# Mutating a minibinder against a Brevibacillus metallo-hydrolase

The target is a metallo-hydrolase from Brevibacillus with a metallo-β-lactamase (MBL) fold. Its site combines largely hydrophobic strands, a neighboring helix and loops that offer backbone groups and charged side chains.

Target sequence: MCIARTSWFPPLFDKLVEQTEAWEEVKFLPVPGHKQDQLATLFCAQKLLVAGDMLSNLEFPFIADSSDYAASLAAIQKLVEDGEIAEVVPGHGVPAKGREEIMHRIRRDQQYLHDTRTLIFEGVAAGLDEQTLTERFGQICYDGQPINEHLRDAHEQNRVQLMKEAKSLTG

The binder has 73 residues and faces this site with its second and third helices.

Starting sequence: NDFDELERDFEEFARAADGGVPEEEIIRMIQRLQRKLNDLARKIGSESERSQERYARSMKRFAKLVLEARRKR

Structure prediction before any mutation:
Amino acid sequence: MCIARTSWFPPLFDKLVEQTEAWEEVKFLPVPGHKQDQLATLFCAQKLLVAGDMLSNLEFPFIADSSDYAASLAAIQKLVEDGEIAEVVPGHGVPAKGREEIMHRIRRDQQYLHDTRTLIFEGVAAGLDEQTLTERFGQICYDGQPINEHLRDAHEQNRVQLMKEAKSLTG
Amino acid sequence: NDFDELERDFEEFARAADGGVPEEEIIRMIQRLQRKLNDLARKIGSESERSQERYARSMKRFAKLVLEARRKR
């Protein structure tokens, strides 16, 4: 059960889940990480996930909480592996149809989270200065490609967020 | 208000789904509605119980509209 509180909007989300628990056709799934109270909607008979602002063919993860984002992707991954999802409508771009395309987008975004978190968390722990981290972060690829020019500001905002998360751990 | 705008968007979606609008456009409408609902959830937060219930009704209507649109395909 993925109803554990990972954000500060629990009354609204808990109420919706409680009111729809008996629905056999639809499940509302918490998928925080991009935004605090992001919900995905699973249409069970159709095996369709309307995924919030996730799993686009156009964009890397925009991170508000990297730990939540990773957990949300893992939860979706399990549903795909269990045969519960066969189509994803992402936040932007074209739907992902079929297990192979959906898993590709999941693994692609998991790899980005891993690469960005590893660089920043290990770099902060090693005492690398912010200029060095910014330069190295700018070299991180998404799905084997350099970050698109028009998305470089969003990518840099991910660095800022990850720095905040890393410093919270070292307190 | 945001709920009034959302209700008009739901009616537009229902008409589009009935009217044979291409699936690509239906997908874009689903994406837009979902973004509005997620943004609205953030704005409401833990506000009044009435606002929370109205949001829950909106999410339920969204789900039912999407189910209906998919059945017609």
């Amino acid at each position: 059960m993925c109803i554990a509180r990972t954000s500060w909007f629990p009354p609204l989300f808990d109420k919706l889940v409680e009111q729809t628990e008996a629905w056999e056709e639809v499940k509302f799934l918490p998928v925080p990480g991009h935004k605090q109270d992001q919900l995905a909607t699973l249409f069970c008979a159709q095996k369709l996930l309307v995924a919030g602002d996730m799993l686009s063919n156009l964009e890397f993860p925009f991170i508000a909480d990297s730990s939540d984002y990773a957990a949300s992707l893992a939860a979706i991954q399990k549903l795909v592996e269990d045969g519960e999802i066969a189509e994803v409508v992402p936040g932007h771009g074209v739907p992902a149809k079929g297990r192979e395309e959906i898993m590709h987008r999941i693994r692609r975004d998991q790899q980005y989270l891993h690469d960005t978190r590893t660089l920043i968390f290990e770099g902060v722990a090693a005492g690398l200065d912010e200029q060095t981290l910014t330069e190295r972060f700018g070299q991180i690829c998404y799905d084997g490609q350099p970050i698109n020019e028009h998305l470089r500001d969003a990518h840099e905002q991910n660095r800022v967020q990850l720095m905040k998360e890393a410093k919270s751990l070292t307190g | 208000n945001d709920f009034d705008e959302l209700e008009r968007d739901f009616e537009e979606f229902a008409r589009a789904a009935d009217g044979g609008v291409p699936e690509e456009e239906i997908i874009r409408m689903i994406q837009r509605l979902q973004r509005k609902l997620n943004d609205l959830a953030r704005k409401i937060g833990s506000e009044s119980e009435r606002s929370q219930e109205r949001y829950a009704r909106s999410m339920k209507r969204f789900a039912k509209l999407v189910l209906e649109a998919r059945r017609k395909r």

All structures here are computed, and every effect on binding is a prediction drawn from them, not a measurement. Each design is made from the parent sequence, meaning the best one so far. Mutations always refer to the binder.

## Ile27Val/Gly45Phe/Gln52Gly/Leu67Ala

Ile27 touches target Val89 and Pro95, Gly45 grazes target Trp8, Gln52 meets target Leu12, and Leu67 meets target Phe43 and Gln46. What follows from enlarging Gly45 and shrinking the others?

The combination is predicted to weaken binding greatly, and the binder cannot be placed reliably. Lost packing or crowding by the new phenylalanine could be responsible.

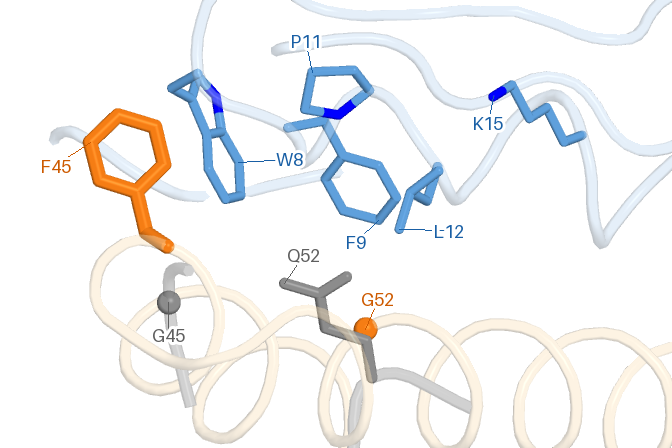
Gly45Phe/Gln52Gly near target Trp8, Phe9 and Leu12, with old side chains gray, new ones orange and target residues blue. Throughout, dashed lines are the polar contacts of just the one model drawn; the discussion ignores those that don't recur across predictions.

## Ala56Gly/Ala63Val/Leu67Trp/Arg70Val

Ala56 touches target Leu16, Ala63 and Leu67 share target Phe43, and Arg70 forms a salt bridge with target Glu87. How does this reworking of helix 3 fare?

Predicted binding stays about the same. Val63 reaches target Trp23 and Phe28, Trp67 hydrogen-bonds to target Glu25, and Val70 meets target Gln46 and Leu48. These gains may offset the lost salt bridge and looser contact at Gly56.

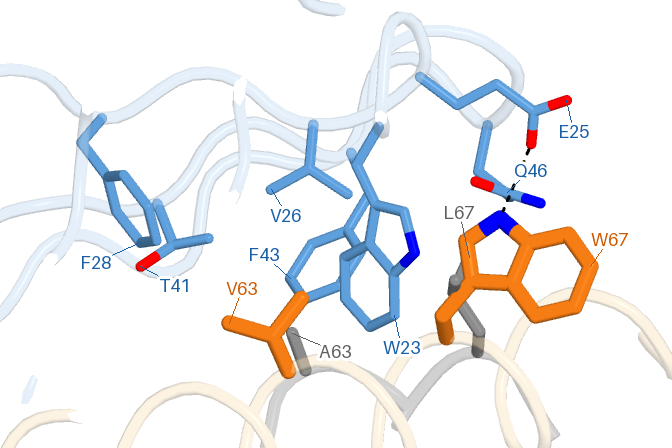
Ala63Val/Leu67Trp beside target Trp23, Glu25, Phe28 and Phe43.

## Leu67Ile

Leu67 rests against target Phe43 and Gln46. Does moving its side-chain branch matter?

There is little change in predicted binding. Ile67 keeps target Phe43 and exchanges Gln46 for Glu25, so an equally large hydrophobic residue seems to serve similarly.

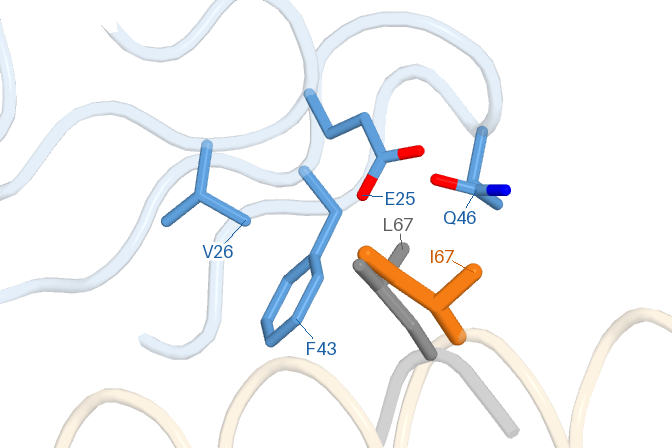
Leu67Ile with target Glu25, Phe43 and Gln46.

## Phe62Trp

Phe62 only skims target Thr41 and Val50. What does a larger ring do?

Modeled binding is essentially unchanged. Trp62 makes the same faint contacts, suggesting that its extra bulk goes unused in this setting.

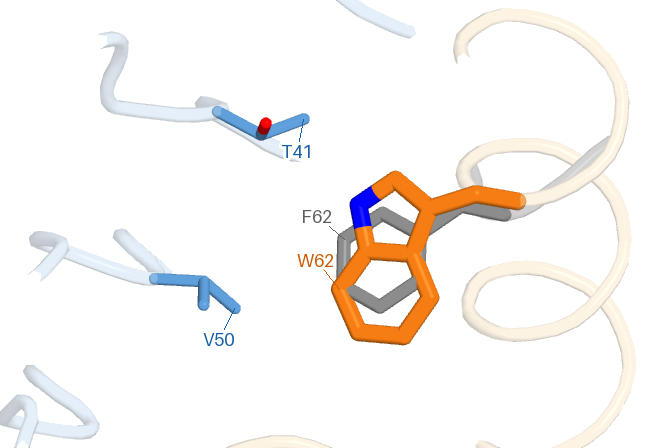
Phe62Trp opposite target Thr41 and Val50.

## Lys60Met

Lys60 lies along target Gln19, Thr20 and Trp23. What happens when uncharged methionine replaces it?

The design is expected to bind about as well as the parent sequence. Met60 keeps target Trp23 and shifts toward Phe13, Leu16 and Val17, apparently trading one patch for another of similar value.

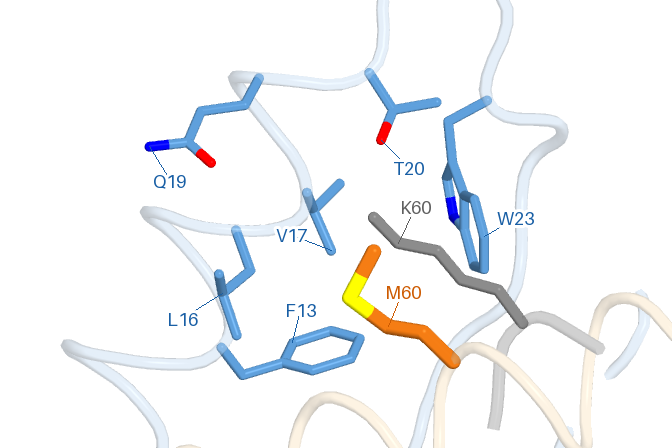
Lys60Met among target Phe13, Leu16, Gln19 and Trp23.

## Ala41Met/Lys60Arg/Val66Tyr/Arg71Lys

Ala41 grazes target Leu12, Lys60 spans target Gln19, Thr20 and Trp23, Val66 touches target Phe43, and Arg71 has no lasting partner. Do mostly larger side chains make a difference?

Predicted binding holds level. Met41 reaches target Trp8 and Leu39, Tyr66 adds target Leu48 and Val50, and Lys71 pairs with target Glu25. Contacts with target Thr20 and Val89 disappear, perhaps canceling those gains.

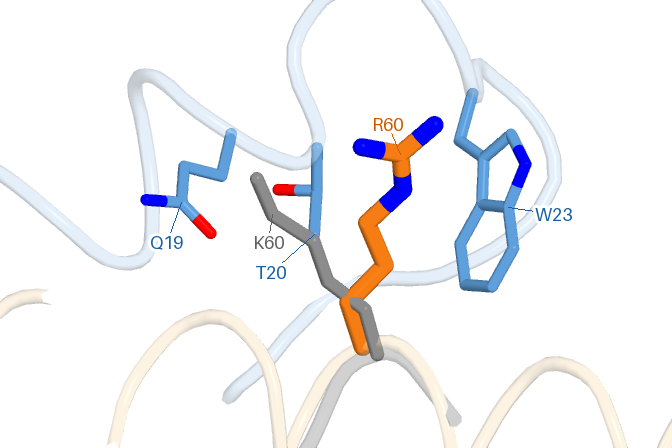
Lys60Arg alongside target Gln19, Thr20 and Trp23.

## Phe62Ser

Phe62 has only marginal contact with target Thr41 and Val50. What is the effect of a small, polar serine?

This mutation is predicted to weaken binding sharply. Ser62 has no persistent target contact, but so small a loss does not explain so large an effect.

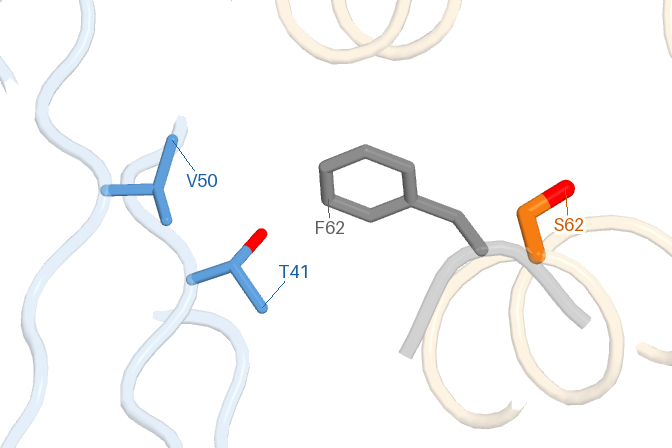
Phe62Ser near target Thr41 and Val50.

## Gln34Leu/Asn38Ser/Arg42Leu/Val66Leu

Gln34 touches target Val50, Asn38 hydrogen-bonds to the backbone of target Leu39, Arg42 adjoins target Lys35, and Val66 meets target Phe43. How does a more hydrophobic face perform?

Together, the mutations are predicted to weaken binding severely, leaving no dependable model of the complex. Removing the amides at 34 and 38 may deprive the target backbone of polar partners, though neither change is isolated.

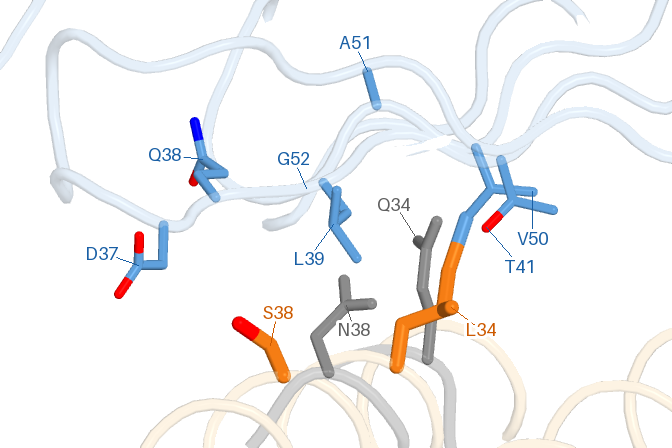
Gln34Leu/Asn38Ser beside target Gln38, Leu39 and Val50.

## Arg70Leu

Arg70 leans on target Leu48 and pairs with target Glu87. What comes of exchanging its charge for leucine?

The exchange is predicted to strengthen binding, and this design becomes the parent sequence. Leu70 nestles among target Phe43, Gln46 and Leu48. Covering this largely hydrophobic patch is probably worth more than a salt bridge that competes with water.

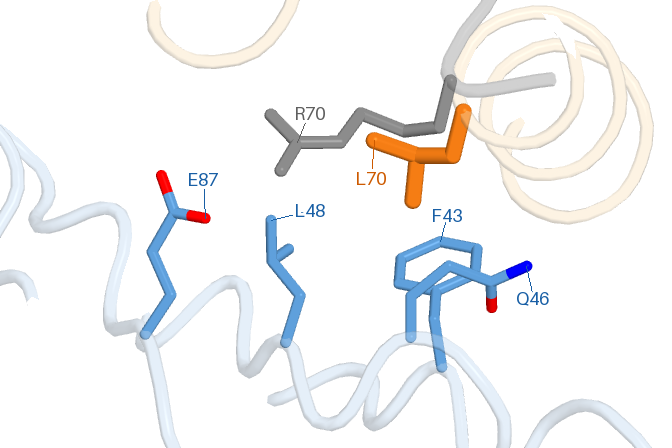
Arg70Leu with target Phe43, Gln46, Leu48 and Glu87.

## Arg28Tyr/Leu33Ile/Arg35Gly/Leu67Ile

Arg28 and Leu33 lack target partners, while Arg35 bonds to the backbone of target Gly91 and touches His92. Leu67 now meets target Glu25 and Phe43. What does mutating all four do?

The set is predicted to weaken binding. Gly35 loses hold of the target loop, and Ile67 retains only target Phe43. Glycine may also destabilize helix 2, but the individual effects cannot be separated.

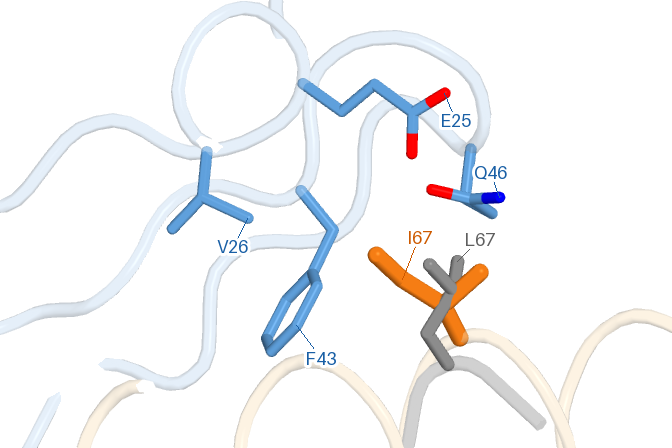
Leu67Ile near target Glu25, Val26 and Phe43.

## Leu67Val

Leu67 spans target Glu25 and Phe43. Does one carbon fewer matter?

It does: valine is predicted to weaken binding. Val67 touches only target Phe43, so it probably covers too little of this edge of the site.

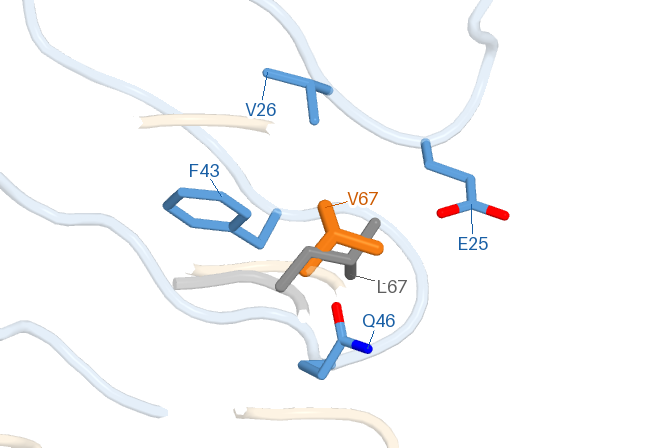
Leu67Val facing target Glu25 and Phe43.

## Ala41Gly/Gly45Glu/Met59Phe/Ala63Ile

Ala41 grazes target Phe13 and Asp37, and Gly45 has no stable partner. Met59 contacts target Leu16, Phe28 and Leu39, while Ala63 meets target Val26 and Phe28. How does redistributing their bulk turn out?

These mutations are predicted to weaken binding. Ile63 adds target Trp23, Thr41 and Phe43, yet Phe59 keeps only target Phe28, and Gly41 and Glu45 offer little contact. Enlarging neighboring helix turns together may spoil the fit.

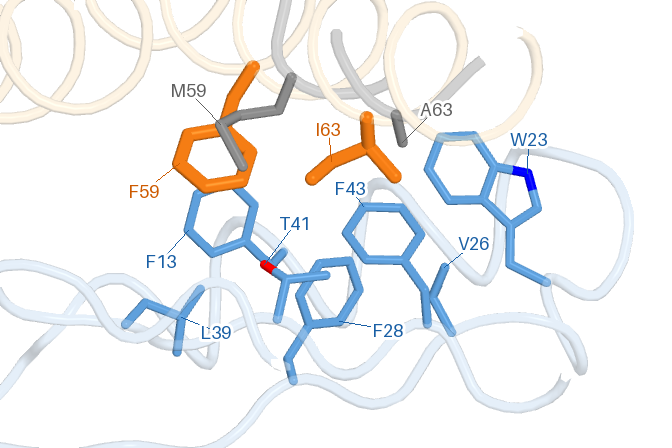
Met59Phe/Ala63Ile among target Trp23, Phe28, Leu39 and Phe43.

## Phe62Asn

Phe62 still sits at the fringe of target Thr41 and Val50. What does asparagine do here?

Predicted binding hardly moves. Like serine, Asn62 makes no lasting target contact, so contacts do not explain their different outcomes. The parent sequence also differs between the two designs.

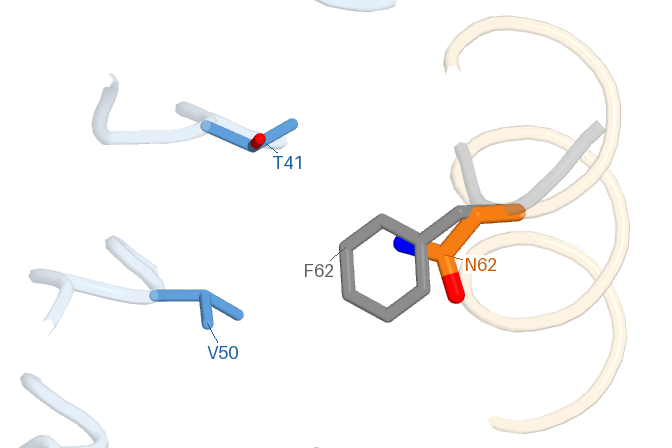
Phe62Asn across from target Thr41 and Val50.

## Gln34His/Glu53Gln/Ala63Leu/Leu67Ile

Gln34 now bonds to the backbone of target Val50 and Gly52, and Glu53 has no regular partner. Ala63 meets target Val26 and Phe28, and Leu67 meets target Glu25 and Phe43. What is the net effect of replacing them?

Computed binding remains comparable. His34 bonds instead to target Thr41 and the Leu39 backbone, while Leu63 adds target Trp23 and Phe43. Histidine seems able to take over glutamine's polar role.

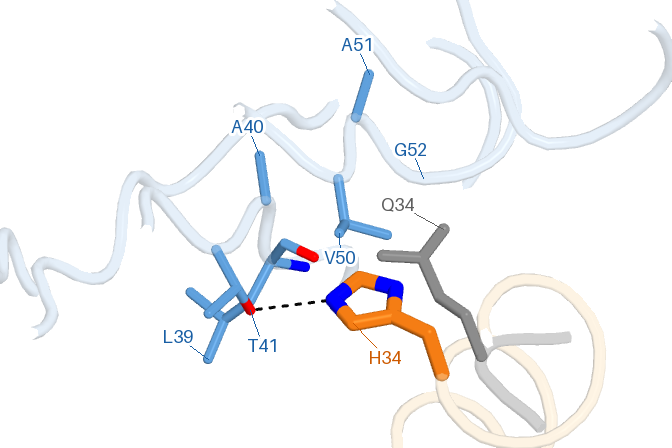
Gln34His with target Leu39, Thr41, Val50 and Gly52.

## Ile27Thr

Ile27 covers target Val89 and Pro95. How does a smaller, more polar residue compare?

No clear change in binding is predicted. Thr27 keeps target Pro95 but loses Val89, which suggests that the latter contact is dispensable here.

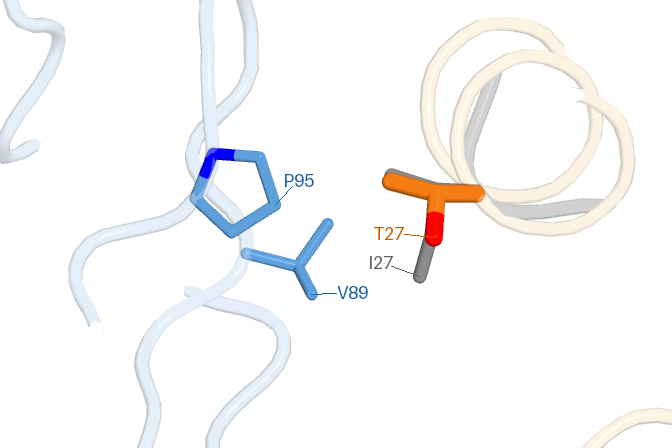
Ile27Thr beside target Val89 and Pro95.

## Gln34His/Met59Phe/Lys60Gln/Leu67Ile

Gln34 bonds to target backbone groups, Met59 contacts target Leu16, Phe28 and Leu39, Lys60 touches target Trp23, and Leu67 spans target Glu25 and Phe43. Where does this combination land?

It roughly matches the parent sequence in predicted binding. His34 bonds to target Thr41 and Gln60 keeps target Trp23, while Phe59 loses target Leu39 and Ile67 loses target Glu25. The remaining packing apparently suffices.

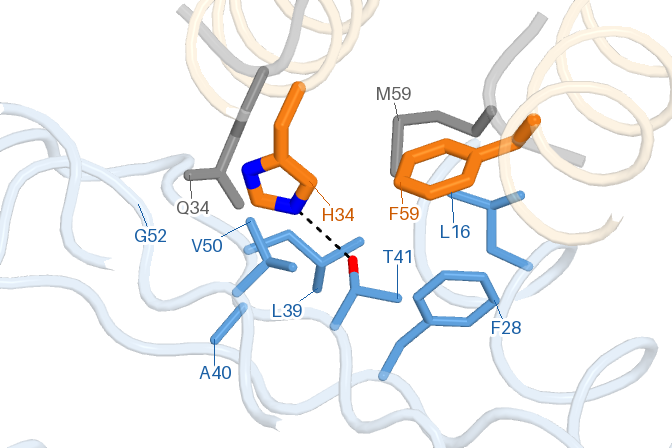
Gln34His/Met59Phe near target Leu16, Phe28, Thr41 and Val50.

## Gln34His/Arg42Pro/Met59Tyr/Phe62Trp

Gln34 bonds to target Val50 and Gly52, and Arg42 touches target Asp37 and the like-charged Lys35. Met59 sits among target Leu16, Phe28 and Leu39, while Phe62 skims target Thr41 and Val50. What do the new rings bring?

The combination is predicted to strengthen binding and is carried forward as the parent sequence. Tyr59 preserves methionine's packing and adds hydrogen bonds to target Thr41 and the Leu39 backbone. Trp62 settles against target Thr41, Phe43 and Val50, His34 bonds to the target Leu39 backbone, and Pro42 touches target Asp37.

Better polar pairing and less charge repulsion may both help. No single mutation can take the credit, and Phe62Trp alone is neutral in the starting sequence.

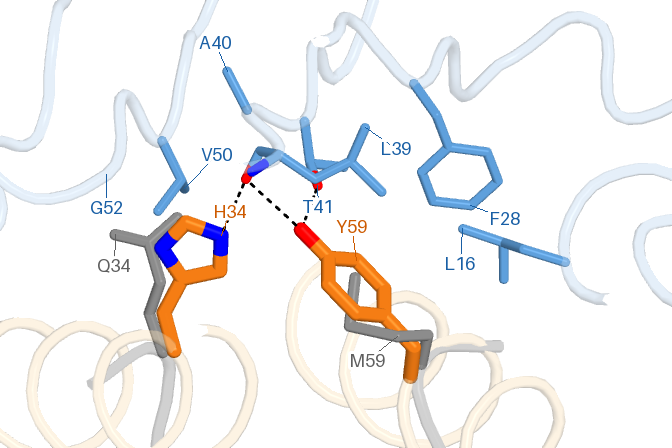
Gln34His/Met59Tyr near target Leu16, Phe28, Leu39 and Thr41.

## Ile30Val/His34Leu/Pro42Tyr/Trp62Tyr

Ile30, His34 and Trp62 all touch target Val50, His34 also bonds to target Leu39, and Pro42 meets target Asp37. What happens when all four change?

The changes are predicted to weaken binding. Val30 and Leu34 keep target Val50, but leucine's side chain cannot hydrogen-bond, and Tyr42 and Tyr62 scarcely reach the target. Binder Tyr59 also loses its bond to target Thr41, so both polar and packing losses probably contribute.

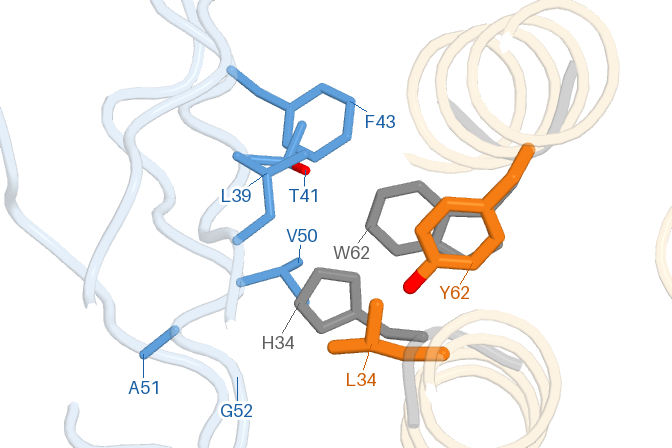
His34Leu/Trp62Tyr with target Leu39, Thr41, Phe43 and Val50.

## The resulting binder

The best design overall carries Gln34His/Arg42Pro/Met59Tyr/Phe62Trp/Arg70Leu. It is predicted to bind more strongly than the starting sequence, and its interface is modeled with confidence.

Final sequence: NDFDELERDFEEFARAADGGVPEEEIIRMIQRLHRKLNDLAPKIGSESERSQERYARSYKRWAKLVLEALRKR

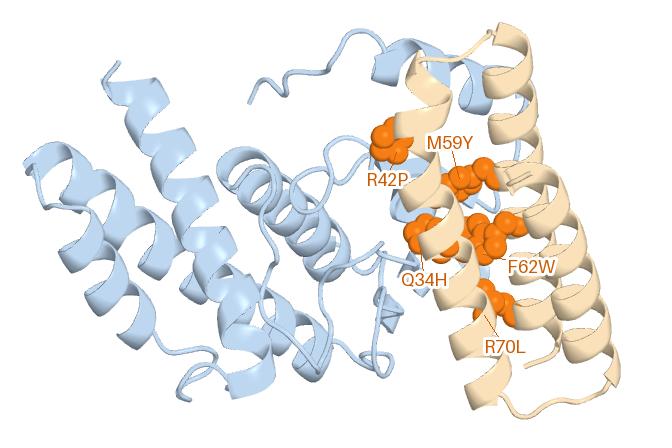
The final complex, with the target pale blue, the binder pale orange and the mutated side chains as orange spheres.

## What this target wants

On binder helix 3, the predictions favor hydrophobic coverage of the target's strands. The clearest case is leucine at 70, against target Phe43 and Leu48, supported by a residue at least as large as leucine at 67. Tyrosine at 59, which combines packing with hydrogen bonding, and tryptophan at 62 are favored as part of a group with His34 and Pro42.

On helix 2, the favored designs keep polar side chains that reach the target backbone. Binder Gln31 and Arg35 hold the target loop from Pro90 to Gly93, while binder His34 and Asn38 engage target Leu39. Binder positions 27 and 60 tolerate some variety.

The predictions argue against serine at 62 and valine at 67 and, less directly, against combinations that remove hydrogen-bonding side chains at 34, 35 or 38. Added bulk and extra contacts do not reliably improve predicted binding.